Client: What is the lysine in the loop at the centre of this site?

Consultant: It belongs to a Tox-MPTase4 domain-containing protein from Flavobacteriaceae, and several side chains of our antibody Fv converge on it. All structures and outcomes here are computed, and none has been tested experimentally.

Client: Here is the target: MIKNSTELIAFHEMSHVKHFEEVGEVVYKNLKDLDKEMYVWKQILNNRSKWTKVELNDALKSINRLRVKKYDLEPIKIK

And the starting Fv, numbered sequentially along each chain: VH: DVQLQESGPSLVKPSQTLSLTCSVTGDSITSNDWSWIRKFPGNRLEYMGYVSDSGSTVYNPSLKSRISITRDTSKNQYYLDLNSVTTEDTATYYCANDNFGYWGQGTLVTVSA VL: DIVLTQSPATLSVTPGNSVSLSCRASQSVLSALHWYQQKSHESPRLLIKYANIRESGIPSRFRGRGRGTRFRLSINSVETEDFGMYFCQQHLFKIDTFGGGTKLEIK

Folding the sequences together gives this model.
């Protein structure tokens, strides 16, 4: 349980690094936080088999808090 | 439900500081990012910048040395200061949340000697 | 640095007809493109967010499409209250930018 959370945290941060490398420093630093976190969410979802249901649900709650509270978007739903 | 209202002077002299207040009701200013936008004569819109939910700021580079956006969380207000104005700063000024679902009514500020 | 170019600058239409407004971005904004209506002496009104999501209370005759650099706003069966200015806005970057607008006017 704690080990899986640590792996997800590391994957989250590495996904930000991957995003930074893909778009470059100037673009990355000027992106809104929604785009940065949506990129990470897509990486997490694309690697879905690595995560427990609890881990995936926690990541989902985090992105949906940002989407709904700050951006007035519908929450993402997964099966 | 969320309402924003701009207040401040409608006339400012060149070289002075333009100072505006946005009063927010229906939401806490610590719950969102809050923006200033202006509309020039001729219908051009310019995004000026925001103050974030944490109190950090981002400014349009075209205004970077002249603009300051601050807030007072106890009054649920945030502020625009634009220094060293010229007649080119004549515009209608809007406050808005940074997802732009809620806008103030706008206030026309004329810069004239 | 993102320039949004709207065309046409003015669009004359008879009520009941349909129109399409164009917004082109100088570089990709993915789907982070919003559309606004602004009538005389009013604040801008958000119509469409993220290319194709209608804001609550916006009539279904307004439809947004596009991704990347090319976006369109369609208005089916234009009504008299639809005349006014229309702006696109990119919301991908921290410093938003707006298009120059399209004026929708009665023919």
């Amino acid at each position: 349980m704690i080990k899986n959370s640590t792996e997800l945290i590391a994957f989250h941060e590495m996904s930000h690094v991957k995003h930074f490398e893909e778009v470059g420093e100037v673009v990355y630093k000027n992106l809104k936080d929604l785009d940065k976190e949506m990129y990470v969410w897509k990486q997490i979802l694309n690697n879905r088999s690595k995560w427990t249901k609890v881990e995936l649900n926690d990541a989902l709650k985090s992105i949906n808090r940002l989407r709904v509270k700050k951006y007035d978007l519908e929450p993402i739903k997964i099966k | 439900d969320v309402q924003l209202q701009e207040s401040g002077p409608s006339l400012v002299k060149p070289s002075q500081t333009l100072s505006l207040t946005c009063s927010v009701t229906g939401d806490s200013i610590t719950s969102n990012d809050w923006s200033w936008i202006r509309k020039f004569p001729g219908n051009r819109l310019e995004y000026m910048g925001y103050v974030s939910d944490s109190g950090s700021t981002v400014y349009n580079p075209s205004l970077k040395s002249r603009i300051s956006i601050t807030r007072d969380t106890s009054k649920n207000q945030y502020y625009l200061d634009l220094n060293s104005v010229t007649t080119e700063d004549t515009a209608t000024y809007y406050c808005a949340n940074d997802n732009f679902g809620y806008w103030g009514q706008g206030t026309l500020v004329t810069v004239s000697a | 640095d993102i320039v949004l170019t709207q065309s046409p600058a003015t669009l004359s239409v008879t009520p009941g007809n349909s129109v399409s407004l164009s917004c082109r971005a100088s570089q990709s904004v993915l789907s982070a493109l919003h559309w606004y209506q602004q009538k005389s002496h009013e604040s801008p009104r958000l119509l469409i967010k993220y290319a194709n999501i209608r804001e609550s209370g916006i009539p279904s005759r307004f439809r947004g499409r596009g991704r990347g650099t090319r976006f369109r706003l369609s208005i089916n069966s234009v009504e008299t209250e639809d005349f006014g200015m229309y702006f696109c806005q990119q919301h991908l970057f921290k410093i938003d930018t707006f298009g120059g607008g399209t004026k929708l006017e009665i023919k």

Consultant: That lysine is target Lys32. The site spans two stretches, Val27 to Asp35 with neighbouring Lys36, and Lys69 to Leu73. Each step is compared with the running best, initially this design.

Client: The first step is light-chain N52S. Asn52, in CDR-L2, makes no steady target contact.

Consultant: It is expected to reduce affinity sharply. The variant has no reliable placement on the target, which the contacts don't explain.

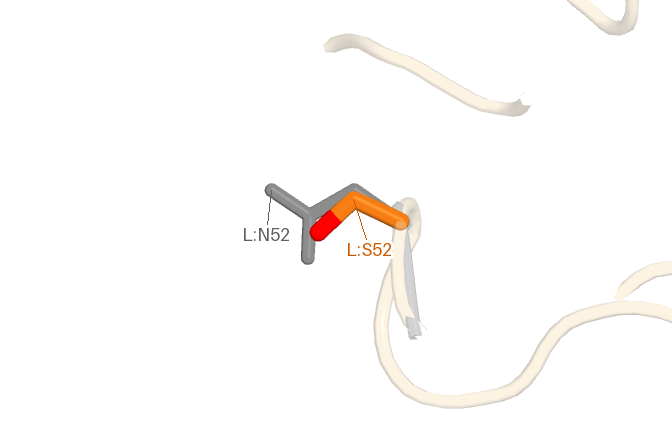
Light-chain N52S is overlaid on the earlier pose, old side chain gray and new orange, with no target residue (blue in these close-ups) near enough to draw. Here and below, any dashes link polar atoms that lie close in one sampled model; some don't hold up in repeat predictions, and the text doesn't count them.

Client: What about light-chain E55L + H91R? Glu55 sits near the target's like-charged Asp72, and His91 in CDR-L3 rests against target Lys32 and Tyr71.

Consultant: The pair is expected to reduce affinity. Leu55 makes no lasting contact, while Arg91 loses Tyr71 and puts positive charge against Lys32. Two heavy-chain contacts with target Lys70 also go. Repulsion at Lys32 may outweigh any relief at Asp72.

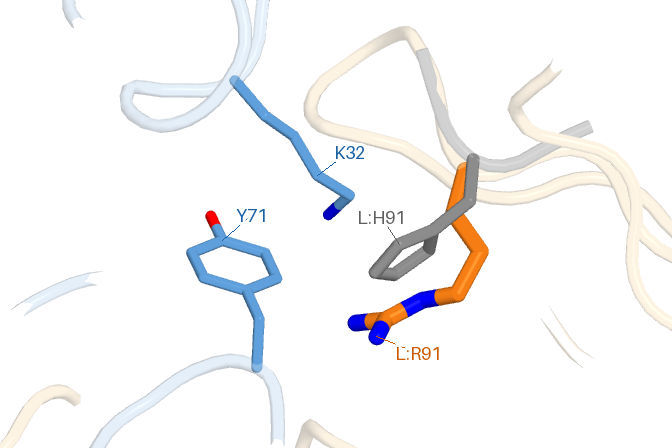
Light-chain H91R is shown with target Lys32 and Tyr71.

Client: Next is light-chain F93I + D96E, both in CDR-L3. Phe93 lies against target Asn30 and Leu31, and Asp96 forms a salt bridge with Lys32.

Consultant: This is expected to be a much weaker binder, with no dependable pose. Losing the broad ring or lengthening the acid could spoil the fit, but the two can't be separated.

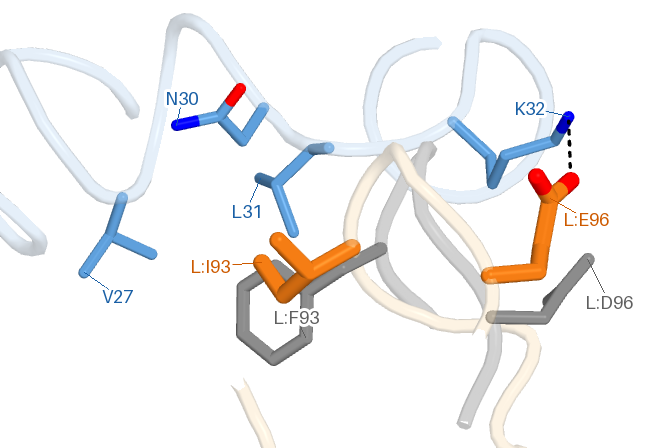
Light-chain F93I + D96E is shown with target Val27, Asn30, Leu31 and Lys32.

Client: And heavy-chain V58I? Val58, in CDR-H2, has no regular contact with the target.

Consultant: Affinity is expected to stay about the same. Isoleucine also stays clear, so its extra carbon probably matters little. The starting design remains the running best.

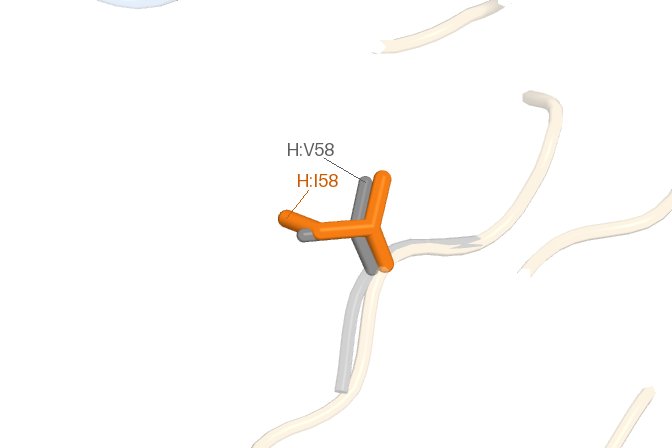
Heavy-chain V58I is shown, with no target residue within drawing range.

Client: Take heavy-chain D98Y + light-chain H91S. Asp98 in CDR-H3 pairs with target Lys32, and His91 touches Lys32 and Tyr71.

Consultant: A far weaker binder is expected, and its position on the target is uncertain. Removing an acid and a ring together may disturb the surroundings of Lys32 too much.

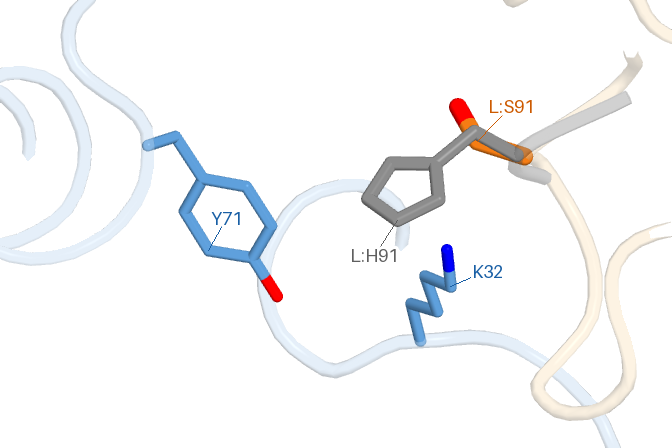
Light-chain H91S is shown with target Lys32 and Tyr71.

Client: How about light-chain K94E? Lys94 hydrogen-bonds to the target backbone at Lys29, uses its own backbone to bond with Asn30 and Lys32, and lies along Asn30 and Leu31. It is also near Lys36.

Consultant: The charge reversal is expected to reduce affinity. Glu94 keeps the Asn30 and Lys32 contacts but loses Lys29 and Leu31, and heavy-chain Asp33 stops packing against target Lys70. Lysine's reach and hydrogen-bond donor seem worth more than relieving repulsion from Lys36.

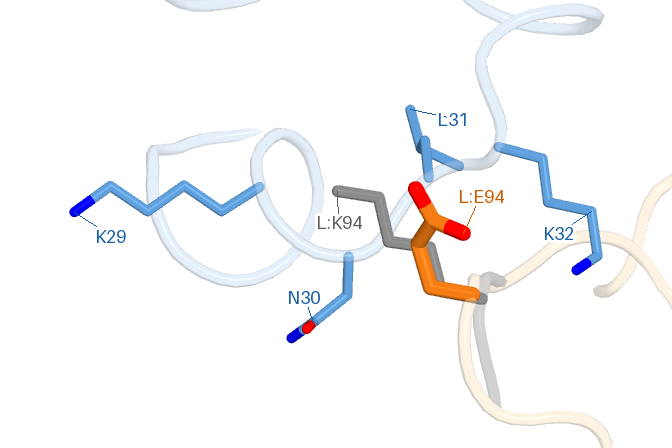
Light-chain K94E is shown with target Lys29, Asn30, Leu31 and Lys32.

Client: Then light-chain K49L. This framework lysine makes a salt bridge with target Asp72 and a hydrogen bond to its backbone.

Consultant: Expect a large drop in affinity. No convincing pose emerges. Leucine can supply neither interaction, which suggests that Lys49 anchors this edge of the site.

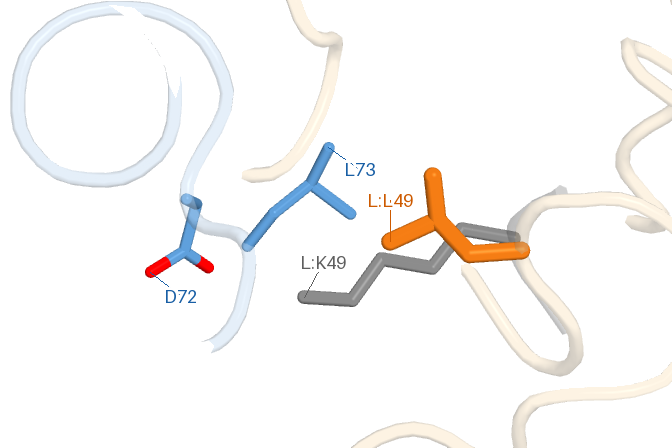
Light-chain K49L is overlaid on the earlier pose beside target Asp72 and Leu73.

Client: What of light-chain L30P + D96N? Leu30 in CDR-L1 only grazes target Asp35, and Asp96 has its salt bridge with Lys32.

Consultant: Together they are expected to enhance affinity, and this becomes the running best. Pro30 makes no steady contact, Asn96 just brushes Lys32, and light-chain Lys94 loses its backbone bond to Lys32. Those losses don't explain a gain. Proline may stiffen its loop, or a neutral amide may be easier to bury than an acid.

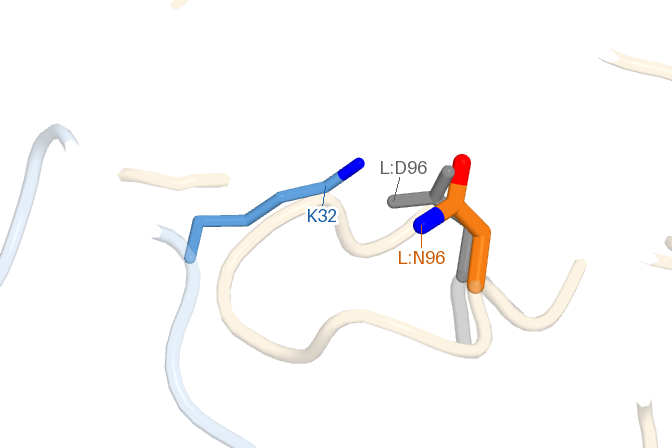
Light-chain D96N is shown with target Lys32.

Client: Now light-chain L92I + F93W. Leu92 touches target Leu31 and Asp35 and bonds to Lys32, backbone to backbone. Phe93 currently covers Val27, Asn30 and Leu31.

Consultant: This variant is expected to be a weaker binder. Ile92 preserves leucine's contacts, but Trp93 retains only Asn30. The larger ring may fit poorly against the hydrophobic Val27 and Leu31, though the isoleucine could contribute.

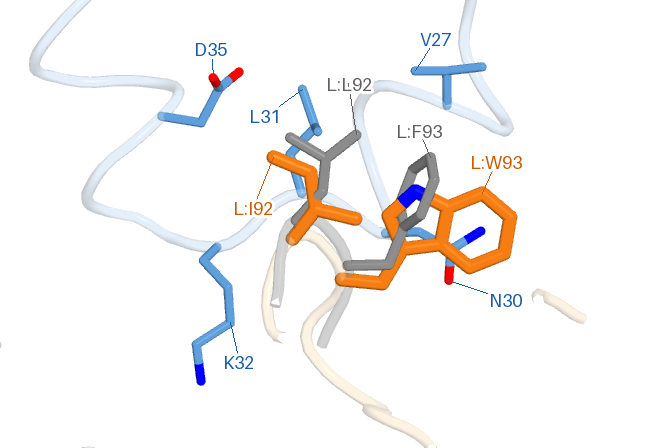
Light-chain L92I + F93W is shown with target Val27, Asn30, Leu31, Lys32 and Asp35.

Client: And light-chain E55R + F93I? Glu55 is still near target Asp72, and Phe93 covers the same patch.

Consultant: Lower affinity is expected. Arg55 finds no salt bridge with Asp72, and Ile93 touches only Asn30. Like tryptophan, isoleucine gives up Val27 and Leu31, so phenylalanine's shape probably suits this patch, although neither replacement appears alone.

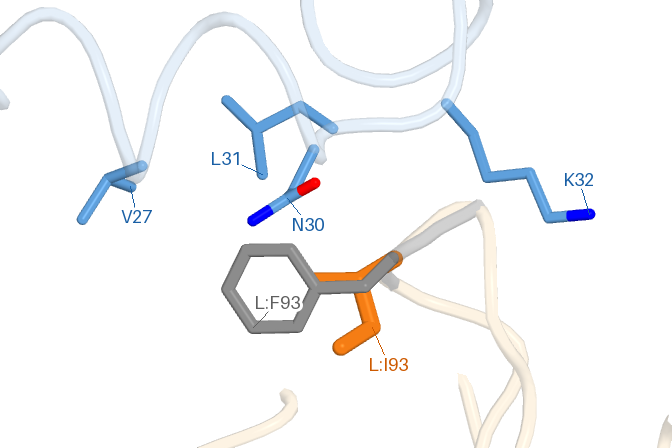
Light-chain F93I is shown with target Val27, Asn30, Leu31 and Lys32.

Client: Consider heavy-chain N32Y + D33F, in CDR-H1. Asn32 skims target Lys69 and Lys70, while Asp33 sits against Lys70 in a salt bridge.

Consultant: These are expected to reduce affinity severely, leaving no trustworthy pose. Two bulky rings probably crowd the lysines while removing the charge that complements Lys70.

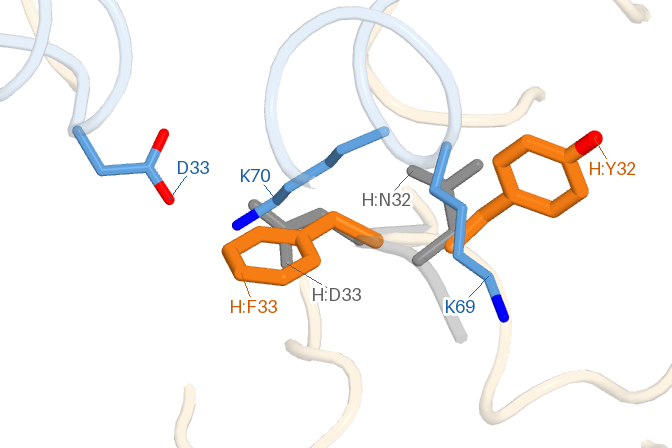
Heavy-chain N32Y + D33F is overlaid on the earlier pose with the target's Asp33, Lys69 and Lys70.

Client: What about heavy-chain D33N + light-chain I53V? Asp33 holds target Lys70, and Ile53 in CDR-L2 has only a glancing contact with Leu73.

Consultant: That is expected to be a much weaker binder, with no settled placement. Asparagine keeps aspartate's size without its charge, which points to the salt bridge, though the valine's share is unknown.

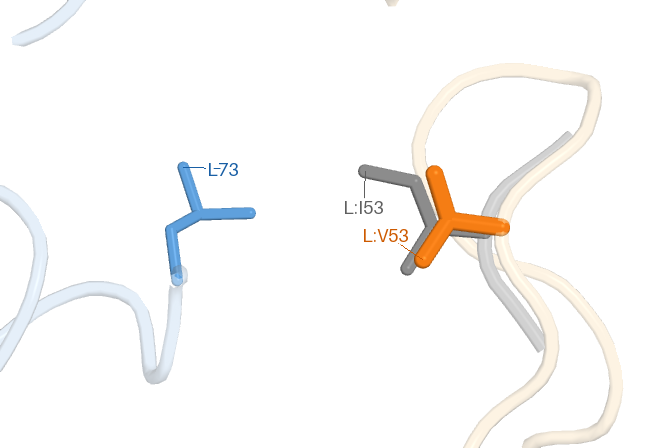
Light-chain I53V is overlaid on the earlier pose beside target Leu73.

Client: Next, light-chain L92Q + N96D. Leu92 meets target Leu31, Asp35 and the Lys32 backbone, and Asn96 lightly touches Lys32.

Consultant: The combination is expected to reduce affinity. Gln92 keeps Leu31 and the backbone bond, trading packing on Asp35 for a hydrogen bond. Asp96 and light-chain Lys94 regain their bonds to Lys32, while light-chain Phe93 loses Val27. The added polar bonds may not repay the cost of shedding water and losing nonpolar contact.

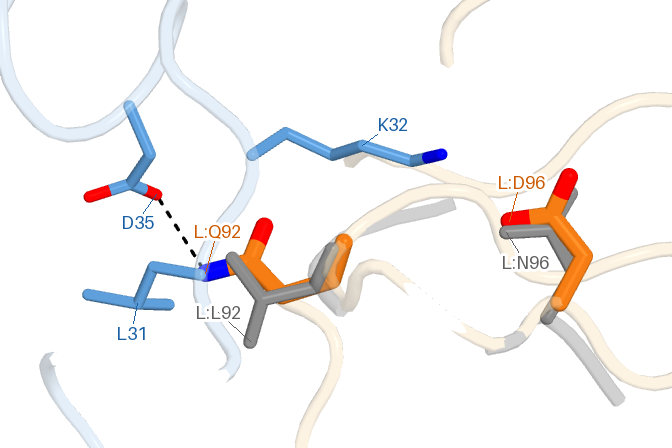
Light-chain L92Q + N96D is shown with target Leu31, Lys32 and Asp35.

Client: How does light-chain P30K + I95V fare? Neither Pro30 nor Ile95 touches the target consistently.

Consultant: It is expected to be a stronger binder and takes over as the running best. Lys30 forms a salt bridge with target Asp35, Val95 stays out of contact, and light-chain Lys94 now rests against Lys32. The new charge pair is the likeliest reason, though valine could help indirectly.

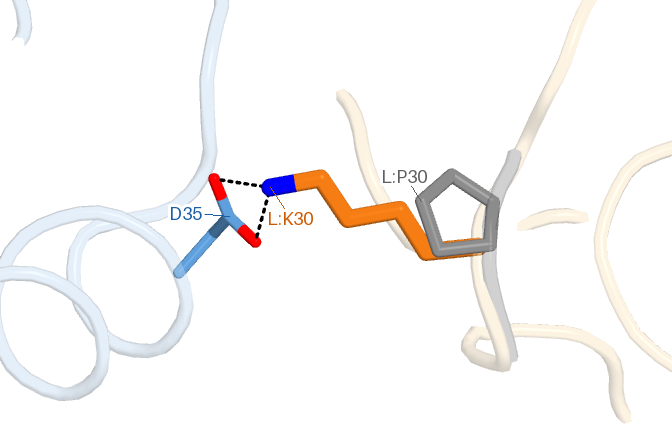
Light-chain P30K is shown with target Asp35.

Client: And heavy-chain F100K? Phe100, in CDR-H3, has no stable target contact.

Consultant: This change is expected to enhance affinity, so it joins the running best. Lys100 hydrogen-bonds to the backbone of target Lys69 and lies along Lys70 and Asp72. Heavy-chain Asn32 now packs against Lys70 and bonds to its backbone, and heavy-chain Asp53 adds a salt bridge to it. Heavy-chain Asn99 loses its bond to that backbone, while heavy-chain Asp98 and light-chain His91 release Lys32. The closer hold around Lys70 apparently outweighs those losses.

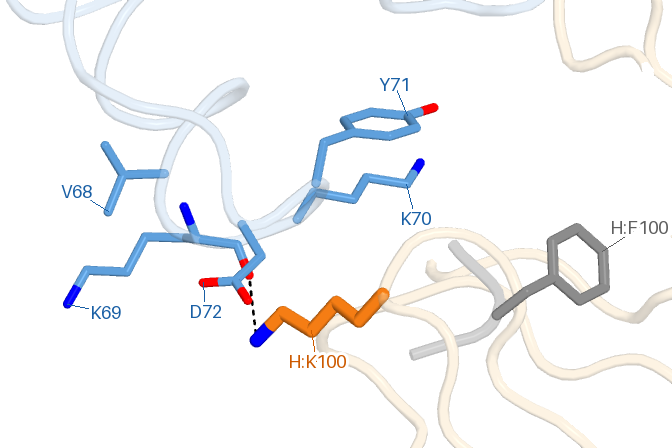
Heavy-chain F100K is shown with the old binder overlaid on the new pose, beside target Val68, Lys69, Lys70, Tyr71 and Asp72.

Client: What about heavy-chain N99P + light-chain L92P? Asn99 now hydrogen-bonds to target Lys32 and touches Tyr71. Leu92 still meets Leu31, Asp35 and the Lys32 backbone.

Consultant: Affinity is expected to fall steeply. Pro99 touches Lys70 and Tyr71 but loses the hydrogen bond, and Pro92 keeps only its backbone bond. Target Asp72 swaps its salt bridge from light-chain Lys49 to heavy-chain Lys100, and light-chain Glu55 is no longer close to it. The prolines probably strip useful contacts and constrain both loops unfavorably.

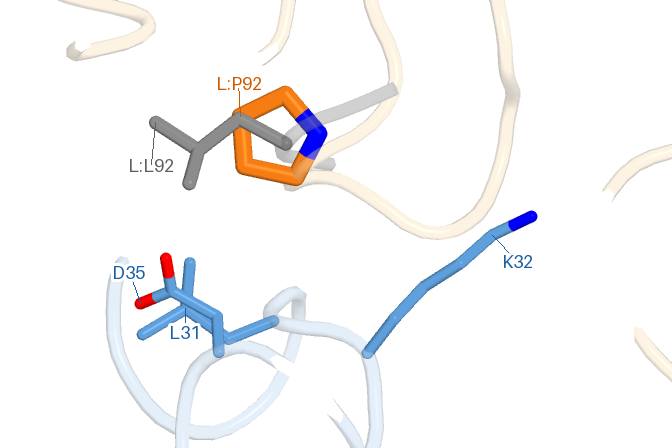
Light-chain L92P is shown with target Leu31, Lys32 and Asp35.

Client: Which design is best overall?

Consultant: The one carrying heavy-chain F100K and light-chain L30K + I95V + D96N. It is expected to be a far stronger binder than the start, and its interface is predicted with confidence.

Its sequence is: VH: DVQLQESGPSLVKPSQTLSLTCSVTGDSITSNDWSWIRKFPGNRLEYMGYVSDSGSTVYNPSLKSRISITRDTSKNQYYLDLNSVTTEDTATYYCANDNKGYWGQGTLVTVSA VL: DIVLTQSPATLSVTPGNSVSLSCRASQSVKSALHWYQQKSHESPRLLIKYANIRESGIPSRFRGRGRGTRFRLSINSVETEDFGMYFCQQHLFKVNTFGGGTKLEIK

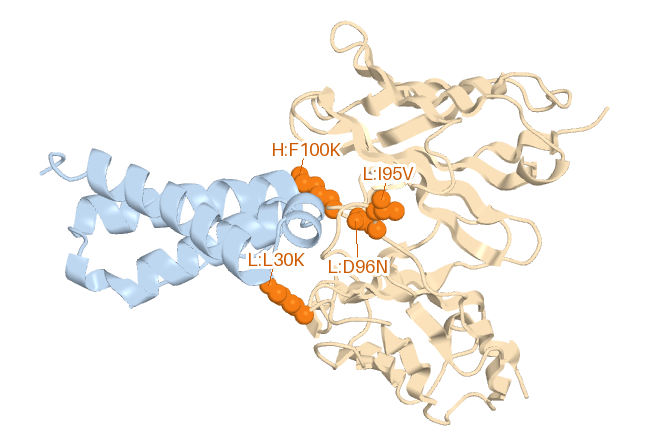
The final complex has the target in pale blue, the binder in pale orange and the side chains that differ from the start as orange spheres.

Client: So what does this target want from a binder?

Consultant: The predictions favor acids around target Lys70, at heavy-chain Asp33 and Asp53, supported by heavy-chain Asn32 and the long Lys100. They favor lysines facing the target's acids: light-chain Lys49 for Asp72 and light-chain Lys30 for Asp35.

On the light chain, they favor Leu92 and Phe93 around target Leu31, Lys94 reaching the Lys29 backbone, and Tyr50, never varied, against target Leu34 and Leu73. Target Lys32 appears content with backbone bonding, packing and the neutral heavy-chain Asn99, without a salt bridge.

Avoid removing the charge at light-chain Lys49 or reversing it at Lys94, and leave light-chain Asn52 alone despite its lack of contacts. With less certainty, since these changes come in pairs, the predictions disfavor losing heavy-chain Asp33, resizing light-chain Phe93, putting arginine at light-chain 91, and placing prolines at heavy-chain 99 and light-chain 92.